# Designing an antibody Fv against PriA

The target is the helicase ATP-binding domain of the replication restart protein PriA from Bacillus subtilis.

Target sequence: TLDSDEHKVFLLHGVTGSGKTEIYLQSIEKVLAKGKEAIVLVPEISLTPQMVNRFKGRFGSQVAVMHSGLSTGEKYDEWRKIHRKEVRLVVGARSAIFAPFENLGMIIIDEEHESSYKQEEMPRYHAKEVAIKRAEHHSCPVVLGSATPTLESYARAQKGVYELLSL

Starting Fv, numbered sequentially along each chain: VH: QVQLQQSGTELKKPGASVKISCKATGYFFKSSFMEWIKQRPGHGLEWIGEILVVFSLTNYNENFKGKATFTANTSSNTVYMQLSSLTSEDSAVYYCARFSGSEGLGYWGQGTLVTVSA VL: DIVMTQSQKFMSTSVGDRVSVTCKASQNVNNYLAWYQEKPGQSPKTLIYSATNRASGVPDRFTGSASGTDFTLTITNVQSEDLAEYFCQQHYGRQSTFGGGTKLEIK

Computed backbone of the complex, before any changes:
Amino acid sequence: TLDSDEHKVFLLHGVTGSGKTEIYLQSIEKVLAKGKEAIVLVPEISLTPQMVNRFKGRFGSQVAVMHSGLSTGEKYDEWRKIHRKEVRLVVGARSAIFAPFENLGMIIIDEEHESSYKQEEMPRYHAKEVAIKRAEHHSCPVVLGSATPTLESYARAQKGVYELLSL
Amino acid sequence: QVQLQQSGTELKKPGASVKISCKATGYFFKSSFMEWIKQRPGHGLEWIGEILVVFSLTNYNENFKGKATFTANTSSNTVYMQLSSLTSEDSAVYYCARFSGSEGLGYWGQGTLVTVSA
Amino acid sequence: DIVMTQSQKFMSTSVGDRVSVTCKASQNVNNYLAWYQEKPGQSPKTLIYSATNRASGVPDRFTGSASGTDFTLTITNVQSEDLAEYFCQQHYGRQSTFGGGTKLEIK
């Protein structure tokens, strides 16, 4: 269901340790096999070396990682890799939602409930809202993962606006 | 349907500054590398530099450091280039362009003529 | 800086001919090279990106090729509207650079 060429928003509800990350990895494998690209957002505090190594171990040199610890030159170079089509997957914090992929096939937001996805300083934005807009443009799915979905997201799933997937 | 609309012709005196705007329409502005190019007759095209809008990161040609400054206003989808301490060598047409890995500089503004004379 | 050299500043041809515009890079640019066409009174337009790929809407008579650091834009069946200046540009280095340009004239 997650390999559709349709714009749909899925709410993946599962507790920590329920296998959400493996579902992300398998879904990304299918997207990359189609020759498309993917964005994975993870809160900065959750973007640990262990998390990074899971993605790099699975996808090798196809992954760009964007986090606050990168120097300005490193951020520039990682963004150029995306631009040059040297990588097809970005894993990063909030601003990675703007990665310049031209053939985007999936956007995943882990811990969608996290307040850090909203930029409070000008210019303000919310990564989830940008993700939905980008996915509409590229006709691709958005996966919102959480053990504790926001009340708004859960209500939208109950109304059928988002498709709920429980683990 | 990306379009880049630049501000109009500028006539300036030596020593002044000028600020050229480039307004983008269409697909996601923040994801863009927006580039600036100088064209003088007989000198071809000269890359001035670029701004990566999402991080407000600028990368200037060494020959233009201290001369050119790039900024962006994401709420209006506009990038700006300011040229300081103008001399006759700054008289040129200036283009903004949007870089795309699948099209190179596939979208160019219409150009802004800057003339510097006493 | 990576120097891009277009050794022919001017070239003359006739409608229906085949012409090749060359560009040499001073070092390997890993095919991060584009070709642009600039007609009088118009902004430049992308013809070729990634050394060999035609941009959207560009006629198939325009072909890009690469051998090491030597890059070629070939125009077959030249048309009168191909009267223009042609530029190469590398995007490999952090400092992007253009070739000096080649003006194509129709006899």

All structures and binding effects here are computed, not measured, and could be mistaken.

## 1. VL Y92L

When VL Y92L is introduced, the predicted complex is about as tight as before. This CDR-L3 residue hydrogen-bonds through its backbone to target Arg80 and Arg84, and leucine retains the Arg84 bond. Backbone bonds need no particular side chain, which may be why the ring is dispensable. The starting Fv remains the working design.

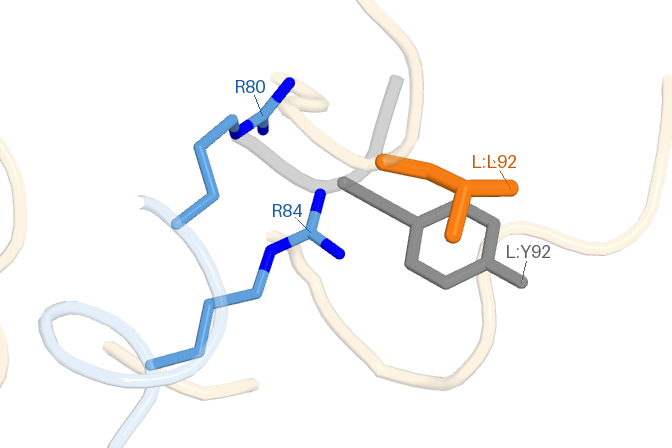
VL Y92L beside target Arg80 and Arg84, with the old side chain gray, the new one orange and target residues blue. Only one of the repeated predictions is pictured each time, with dashes for its possible hydrogen bonds; the text goes by what most predictions agree on, which may be fewer bonds.

## 2. VH S31R + VH L57G + VL Y92L

The predicted verdict on VH S31R + VH L57G + VL Y92L is destabilizing. VH Ser31 had bonded to the backbone of target Phe98 and touched Pro100, while VH Leu57 lay against target Thr72. The variant cannot be placed reliably, so its contacts are unknown. Since the VL swap was tolerated alone, suspicion falls on the VH pair.

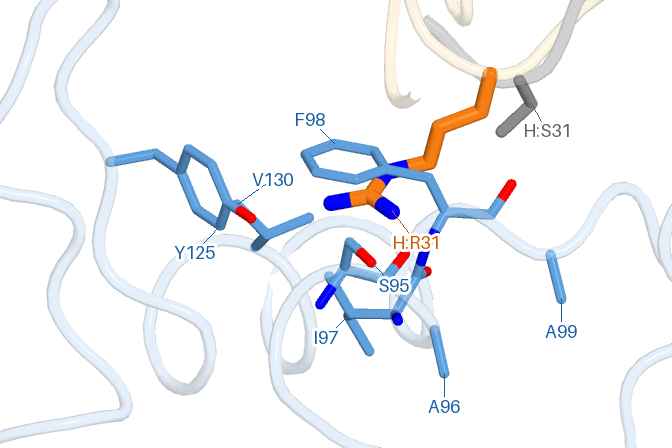
VH S31R, laid onto the earlier design's pose, near target Ser95, Phe98, Tyr125 and Val130.

## 3. VH G101A + VH G104Y

With VH G101A + VH G104Y, predicted affinity roughly matches the working design. In CDR-H3, Ala101 turns a marginal contact into packing against target His83 and Lys85 and a backbone bond to Glu102. VH Tyr104 finds no steady partner. Losses, including the bond from VH Ser100 to target Glu102, may cancel the gains, and neither swap is kept.

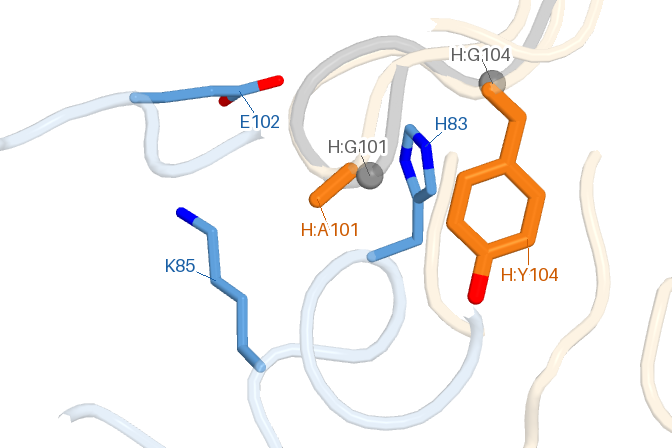
VH G101A + VH G104Y with target His83, Lys85 and Glu102.

## 4. VH S31K + VL Y32N + VL Y92E

Introducing VH S31K + VL Y32N + VL Y92E makes the predicted complex far weaker, with no trustworthy pose. The swaps remove the serine that bonded to target Phe98 and the CDR-L1 tyrosine that met target Arg84 and Glu86, and add an acid to CDR-L3. A positive charge at VH 31 may suit the Phe98 and Pro100 surface poorly, but nothing isolates it.

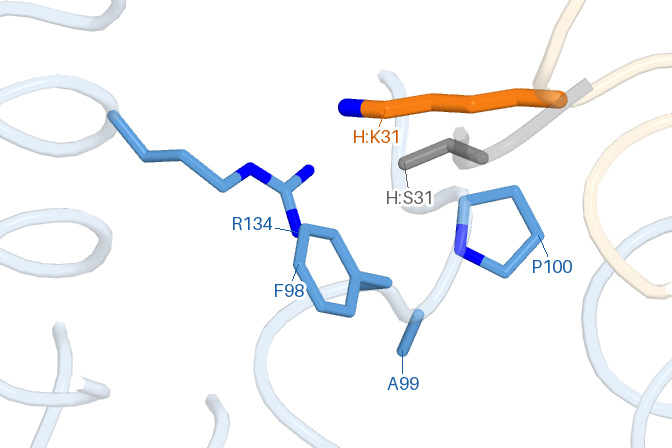
VH S31K near target Phe98, Ala99, Pro100 and Arg134.

## 5. VH L52I

The single swap VH L52I is predicted to stabilize binding. Leucine at this CDR-H2 position rested on target Trp79, whereas isoleucine reaches Tyr76 as well. Branching closer to the backbone probably fits these two helical aromatics better, even though VH Ser31 loses touch with target Pro100 and VH Phe33 with target Tyr76. This becomes the working design.

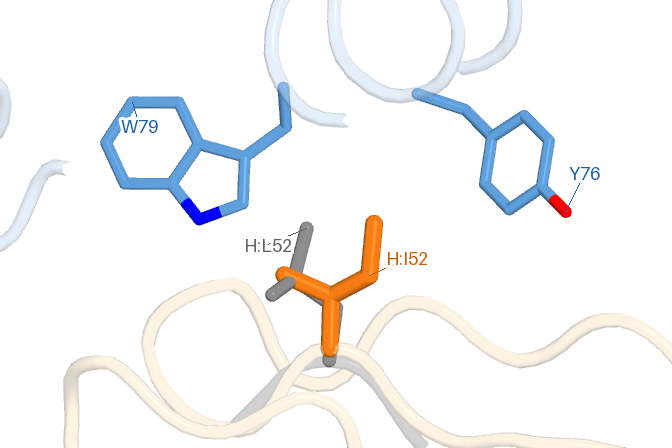
VH L52I against target Tyr76 and Trp79.

## 6. VH E50I + VH I52L + VH R98H

For VH E50I + VH I52L + VH R98H, predicted affinity falls below the working design. VH Ile50 still touches target Tyr76 but cannot make glutamate's hydrogen bond, and restoring VH Leu52 gives up another contact with that ring. VH 98 has no steady target contact either way. The reversion alone could explain a drop, so the cost of losing glutamate is uncertain.

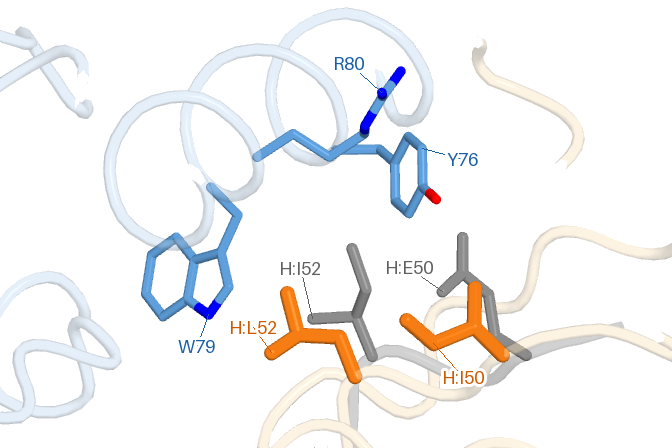
VH I52L + VH E50I with target Tyr76, Trp79 and Arg80.

## 7. VH E50R + VH G101L

When VH E50R + VH G101L is introduced, the modelled complex is much weaker and its geometry unreliable. VH Glu50 had bonded to target Tyr76, while VH Gly101 only grazed target His83 and Lys85. Putting a long cation in place of an acid, near a helix carrying Arg80, is a plausible culprit, though the swaps are not separated.

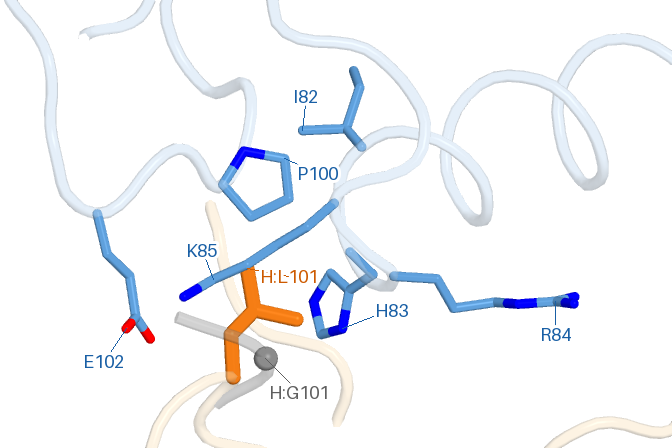
VH G101L near target His83, Arg84, Lys85 and Glu102.

## 8. VH Y27N + VH S31D + VL R94N

The combination VH Y27N + VH S31D + VL R94N is computed to be strongly destabilizing, and no dependable pose emerges. It removes the VH Tyr27 ring from target His137, puts a charge beside target Phe98, and takes away the VL arginine that lay on target Tyr76 and salt-bridged Asp77. Any of these could contribute.

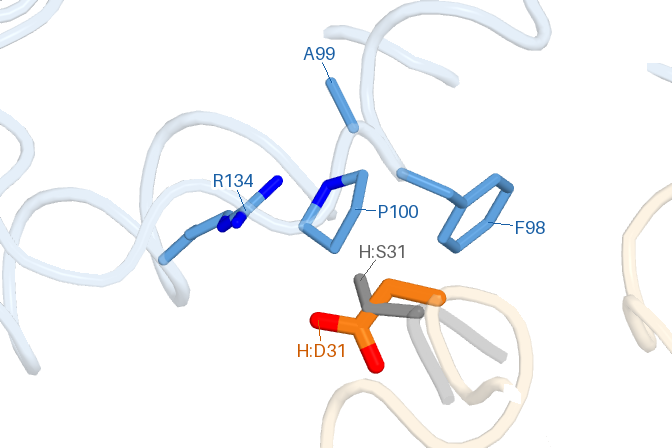
VH S31D near target Phe98, Ala99, Pro100 and Arg134.

## 9. VH K30G + VH F55V

With VH K30G + VH F55V, predicted affinity decreases. VH Lys30 had leaned on target Phe98, which glycine hardly reaches. VH Val55 keeps target Trp79 but loses Met66, and nearby VH Val54 and VH Leu57 let go of target Trp79 and Thr72, respectively. Shrinking both side chains probably leaves this greasy surface underfilled.

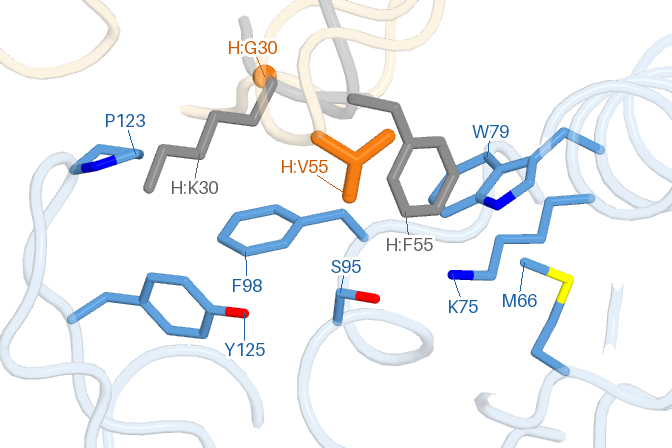
VH F55V + VH K30G with target Met66, Trp79 and Phe98.

## 10. VH Y27H + VH G101L + VL Y92R

Introducing VH Y27H + VH G101L + VL Y92R leaves the predicted complex essentially as tight. VH His27 preserves the contact with target His137, VH Leu101 settles against target Arg84 and Lys85, and VL Arg92 keeps the backbone bond to target Arg80 but not Arg84. The swaps are not kept, but leucine's fit here points toward VH E50R as the trouble in variant 7.

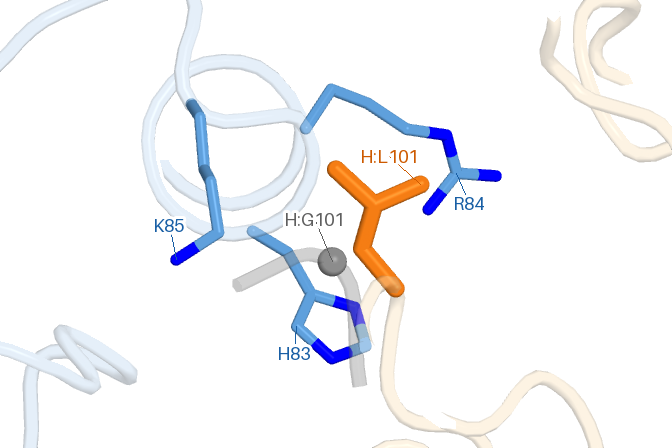
VH G101L beside target His83, Arg84 and Lys85.

## 11. VH F33A

The swap VH F33A comes out neutral for predicted binding and is set aside. This CDR-H1 phenylalanine covered target Trp79, Arg80 and His83, while alanine only brushes Trp79 and His83. VH Ser31 also trades its hydrogen bond to target Phe98 for packing. The contacts do not explain why losing so central a ring costs so little.

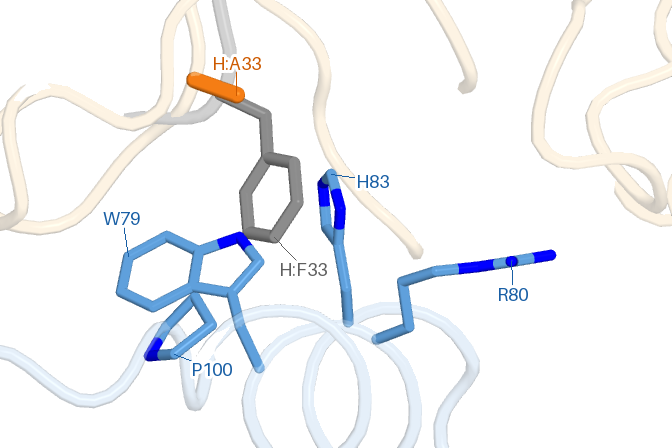
VH F33A with target Trp79, Arg80, His83 and Pro100.

## 12. VL Y32G

For VL Y32G, computed affinity is again level with the working design, which stays unchanged. Tyrosine lay against target Arg84 and bonded to Glu86, and glycine does neither. Perhaps these polar partners are as well satisfied by water. The swaps accompanying VL Y32N now look the likelier causes of the drop in variant 4.

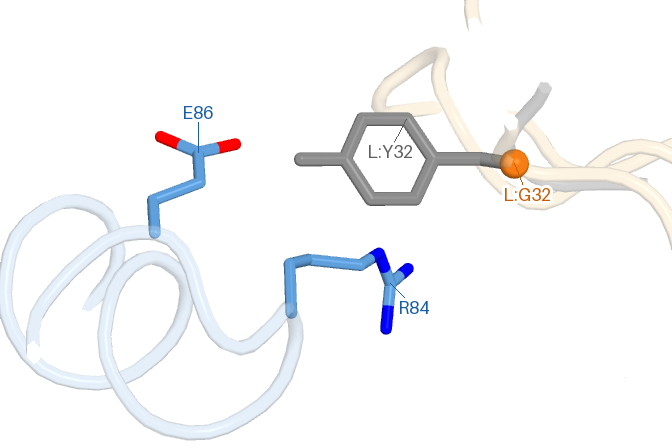
VL Y32G beside target Arg84 and Glu86.

## 13. VH K30L + VH S31M + VL G93H

When VH K30L + VH S31M + VL G93H is introduced, the predicted complex is tighter. VH Leu30 extends from target Phe98 to Pro123 and Tyr125. VH Met31 exchanges serine's hydrogen bond for packing against target Phe98, Pro100 and Arg134. VL His93 loses the backbone bond to target Arg80 and scarcely touches it.

Broader nonpolar coverage around target Phe98 is the likeliest reason, consistent with the poor showing of variants charged at VH 31, although no swap is tested alone. All three enter the working design.

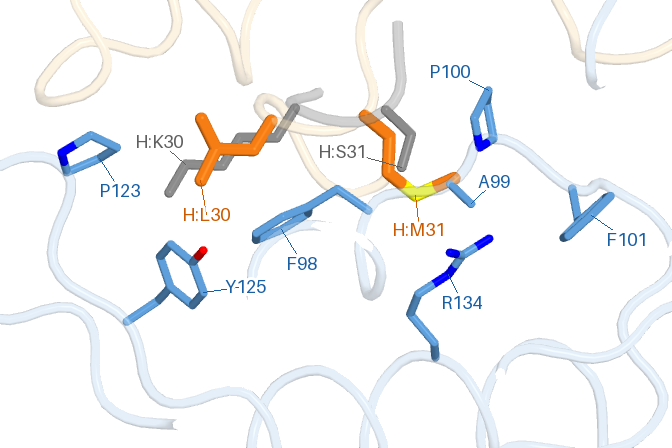
VH S31M + VH K30L among target Phe98, Pro100, Pro123, Tyr125 and Arg134.

## 14. VH G104Y + VH Y107F

The pair VH G104Y + VH Y107F is predicted to be stabilizing, and both are carried forward. VH Tyr104 now lies against target His83, where glycine offered nothing, and VH Phe107 gives up a faint contact with target Glu102. The new ring contact may help, but the same tyrosine found no partner in variant 3, so its role seems to depend on its surroundings.

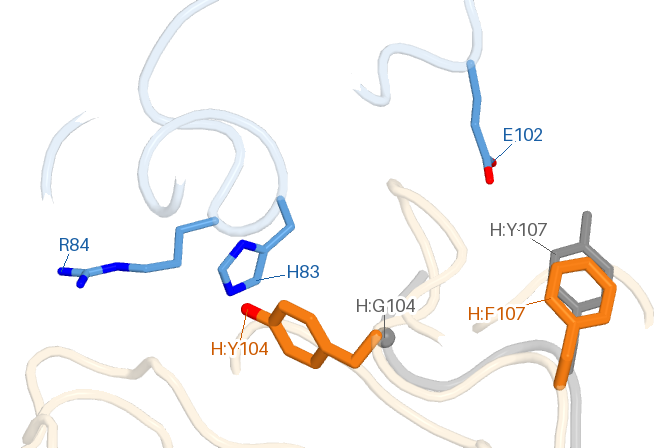
VH G104Y + VH Y107F with target His83, Arg84 and Glu102.

## 15. VH Y27W + VL R94G

With VH Y27W + VL R94G, predicted affinity drops sharply. Tryptophan spreads over target Lys133, Arg134 and His137 but loses tyrosine's hydrogen bond to Arg134. VL Gly94 forfeits the salt bridge to target Asp77 and most of the contact with Tyr76. Both variants lacking VL Arg94 fare very poorly, suggesting an anchor, but both also change VH 27.

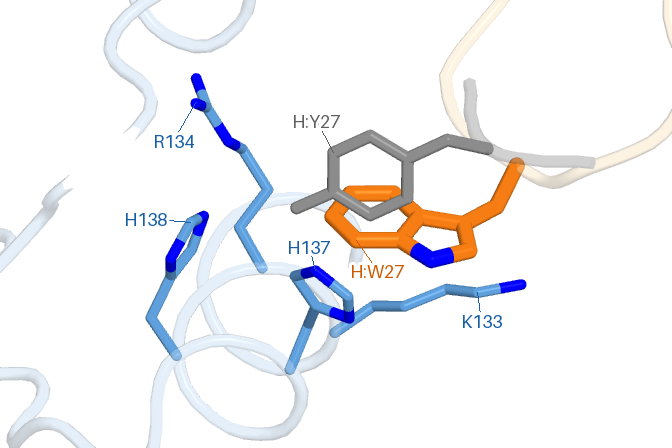
VH Y27W against target Lys133, Arg134, His137 and His138.

## 16. VH E50G + VH I52Y

Introducing VH E50G + VH I52Y weakens the predicted complex. VH Tyr52 spans target Tyr76, Trp79, Arg80 and His83, even hydrogen-bonding to His83. However, VH Gly50 abandons target Tyr76, and VH Phe33 loses target Arg80. The larger ring may crowd its neighbor, or simply fail to repay the lost glutamate bond.

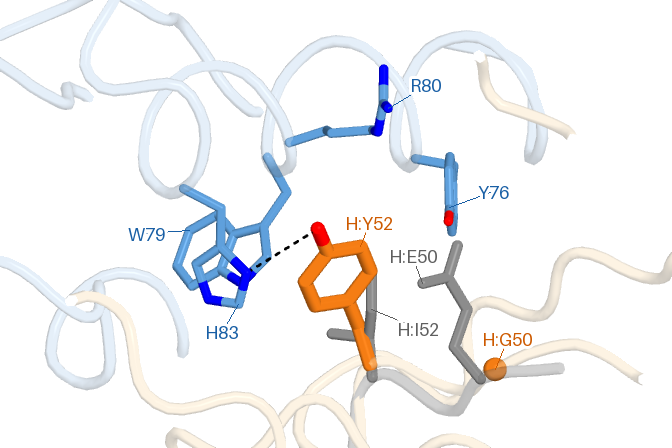
VH I52Y + VH E50G with target Tyr76, Trp79, Arg80 and His83.

## 17. VH F55I + VH L57Q + VL Y92S

The predicted verdict on VH F55I + VH L57Q + VL Y92S is neutral, so none is adopted. VH Ile55 holds target Trp79 and trades Met66 for Lys75. VH Gln57 retains target Thr72 but loses Lys75 and Tyr76, while VL Ser92 bonds through its backbone to target Arg80 and Arg84. These small rearrangements appear to balance.

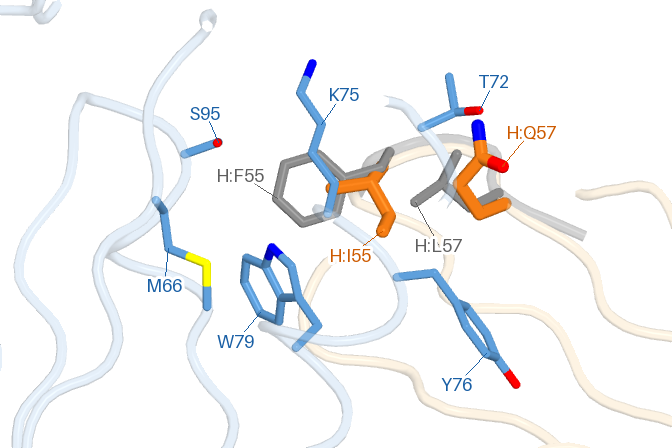
VH F55I + VH L57Q with target Met66, Thr72, Lys75, Tyr76 and Trp79.

## The final design

The best design is variant 14, carrying VH K30L + VH S31M + VH L52I + VH G104Y + VH Y107F + VL G93H. It is predicted to bind far better than the starting Fv, with a confidently modelled interface.

Final sequence: VH: QVQLQQSGTELKKPGASVKISCKATGYFFLMSFMEWIKQRPGHGLEWIGEIIVVFSLTNYNENFKGKATFTANTSSNTVYMQLSSLTSEDSAVYYCARFSGSEYLGFWGQGTLVTVSA VL: DIVMTQSQKFMSTSVGDRVSVTCKASQNVNNYLAWYQEKPGQSPKTLIYSATNRASGVPDRFTGSASGTDFTLTITNVQSEDLAEYFCQQHYHRQSTFGGGTKLEIK

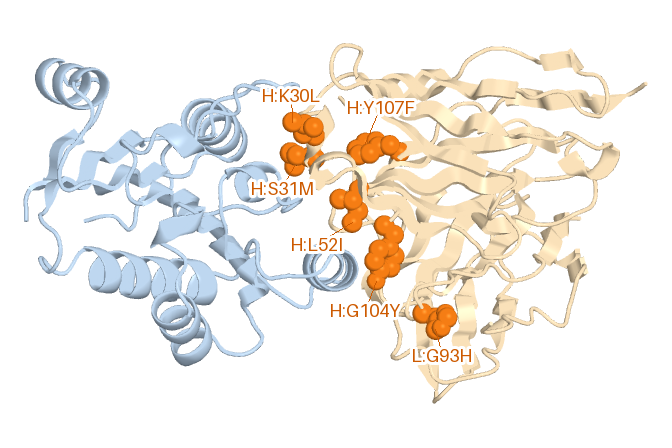
The final complex, with the target pale blue, the binder pale orange and side chains that differ from the start as orange spheres.

## What this target wants

The predictions favor nonpolar coverage of two surfaces. On the target helix bearing Tyr76, Trp79 and His83, isoleucine beats leucine at VH 52, the only gain traced to a single swap. A sizeable hydrophobe seems useful at VH 55, and tyrosine at VH 104 can cover target His83. Around target Phe98, Pro100, Pro123 and Tyr125, the favored design offers VH Leu30 and Met31 alongside VH Phe28.

They also favor keeping VH Glu50 bonded to target Tyr76, VL Arg94 paired with target Asp77, and tyrosine or perhaps histidine at VH 27 against target His137. That evidence comes from combined swaps, as do the warnings against charge at VH 31, arginine at VH 50, and shrinking VH 30 and 55 together.

VL 92 works mainly through its backbone and accepts varied side chains, while the rings at VH 33 and VL 32 can each go at little predicted cost. Extra contacts alone are a poor guide, especially when they come at the price of the polar links to target Tyr76 and Asp77.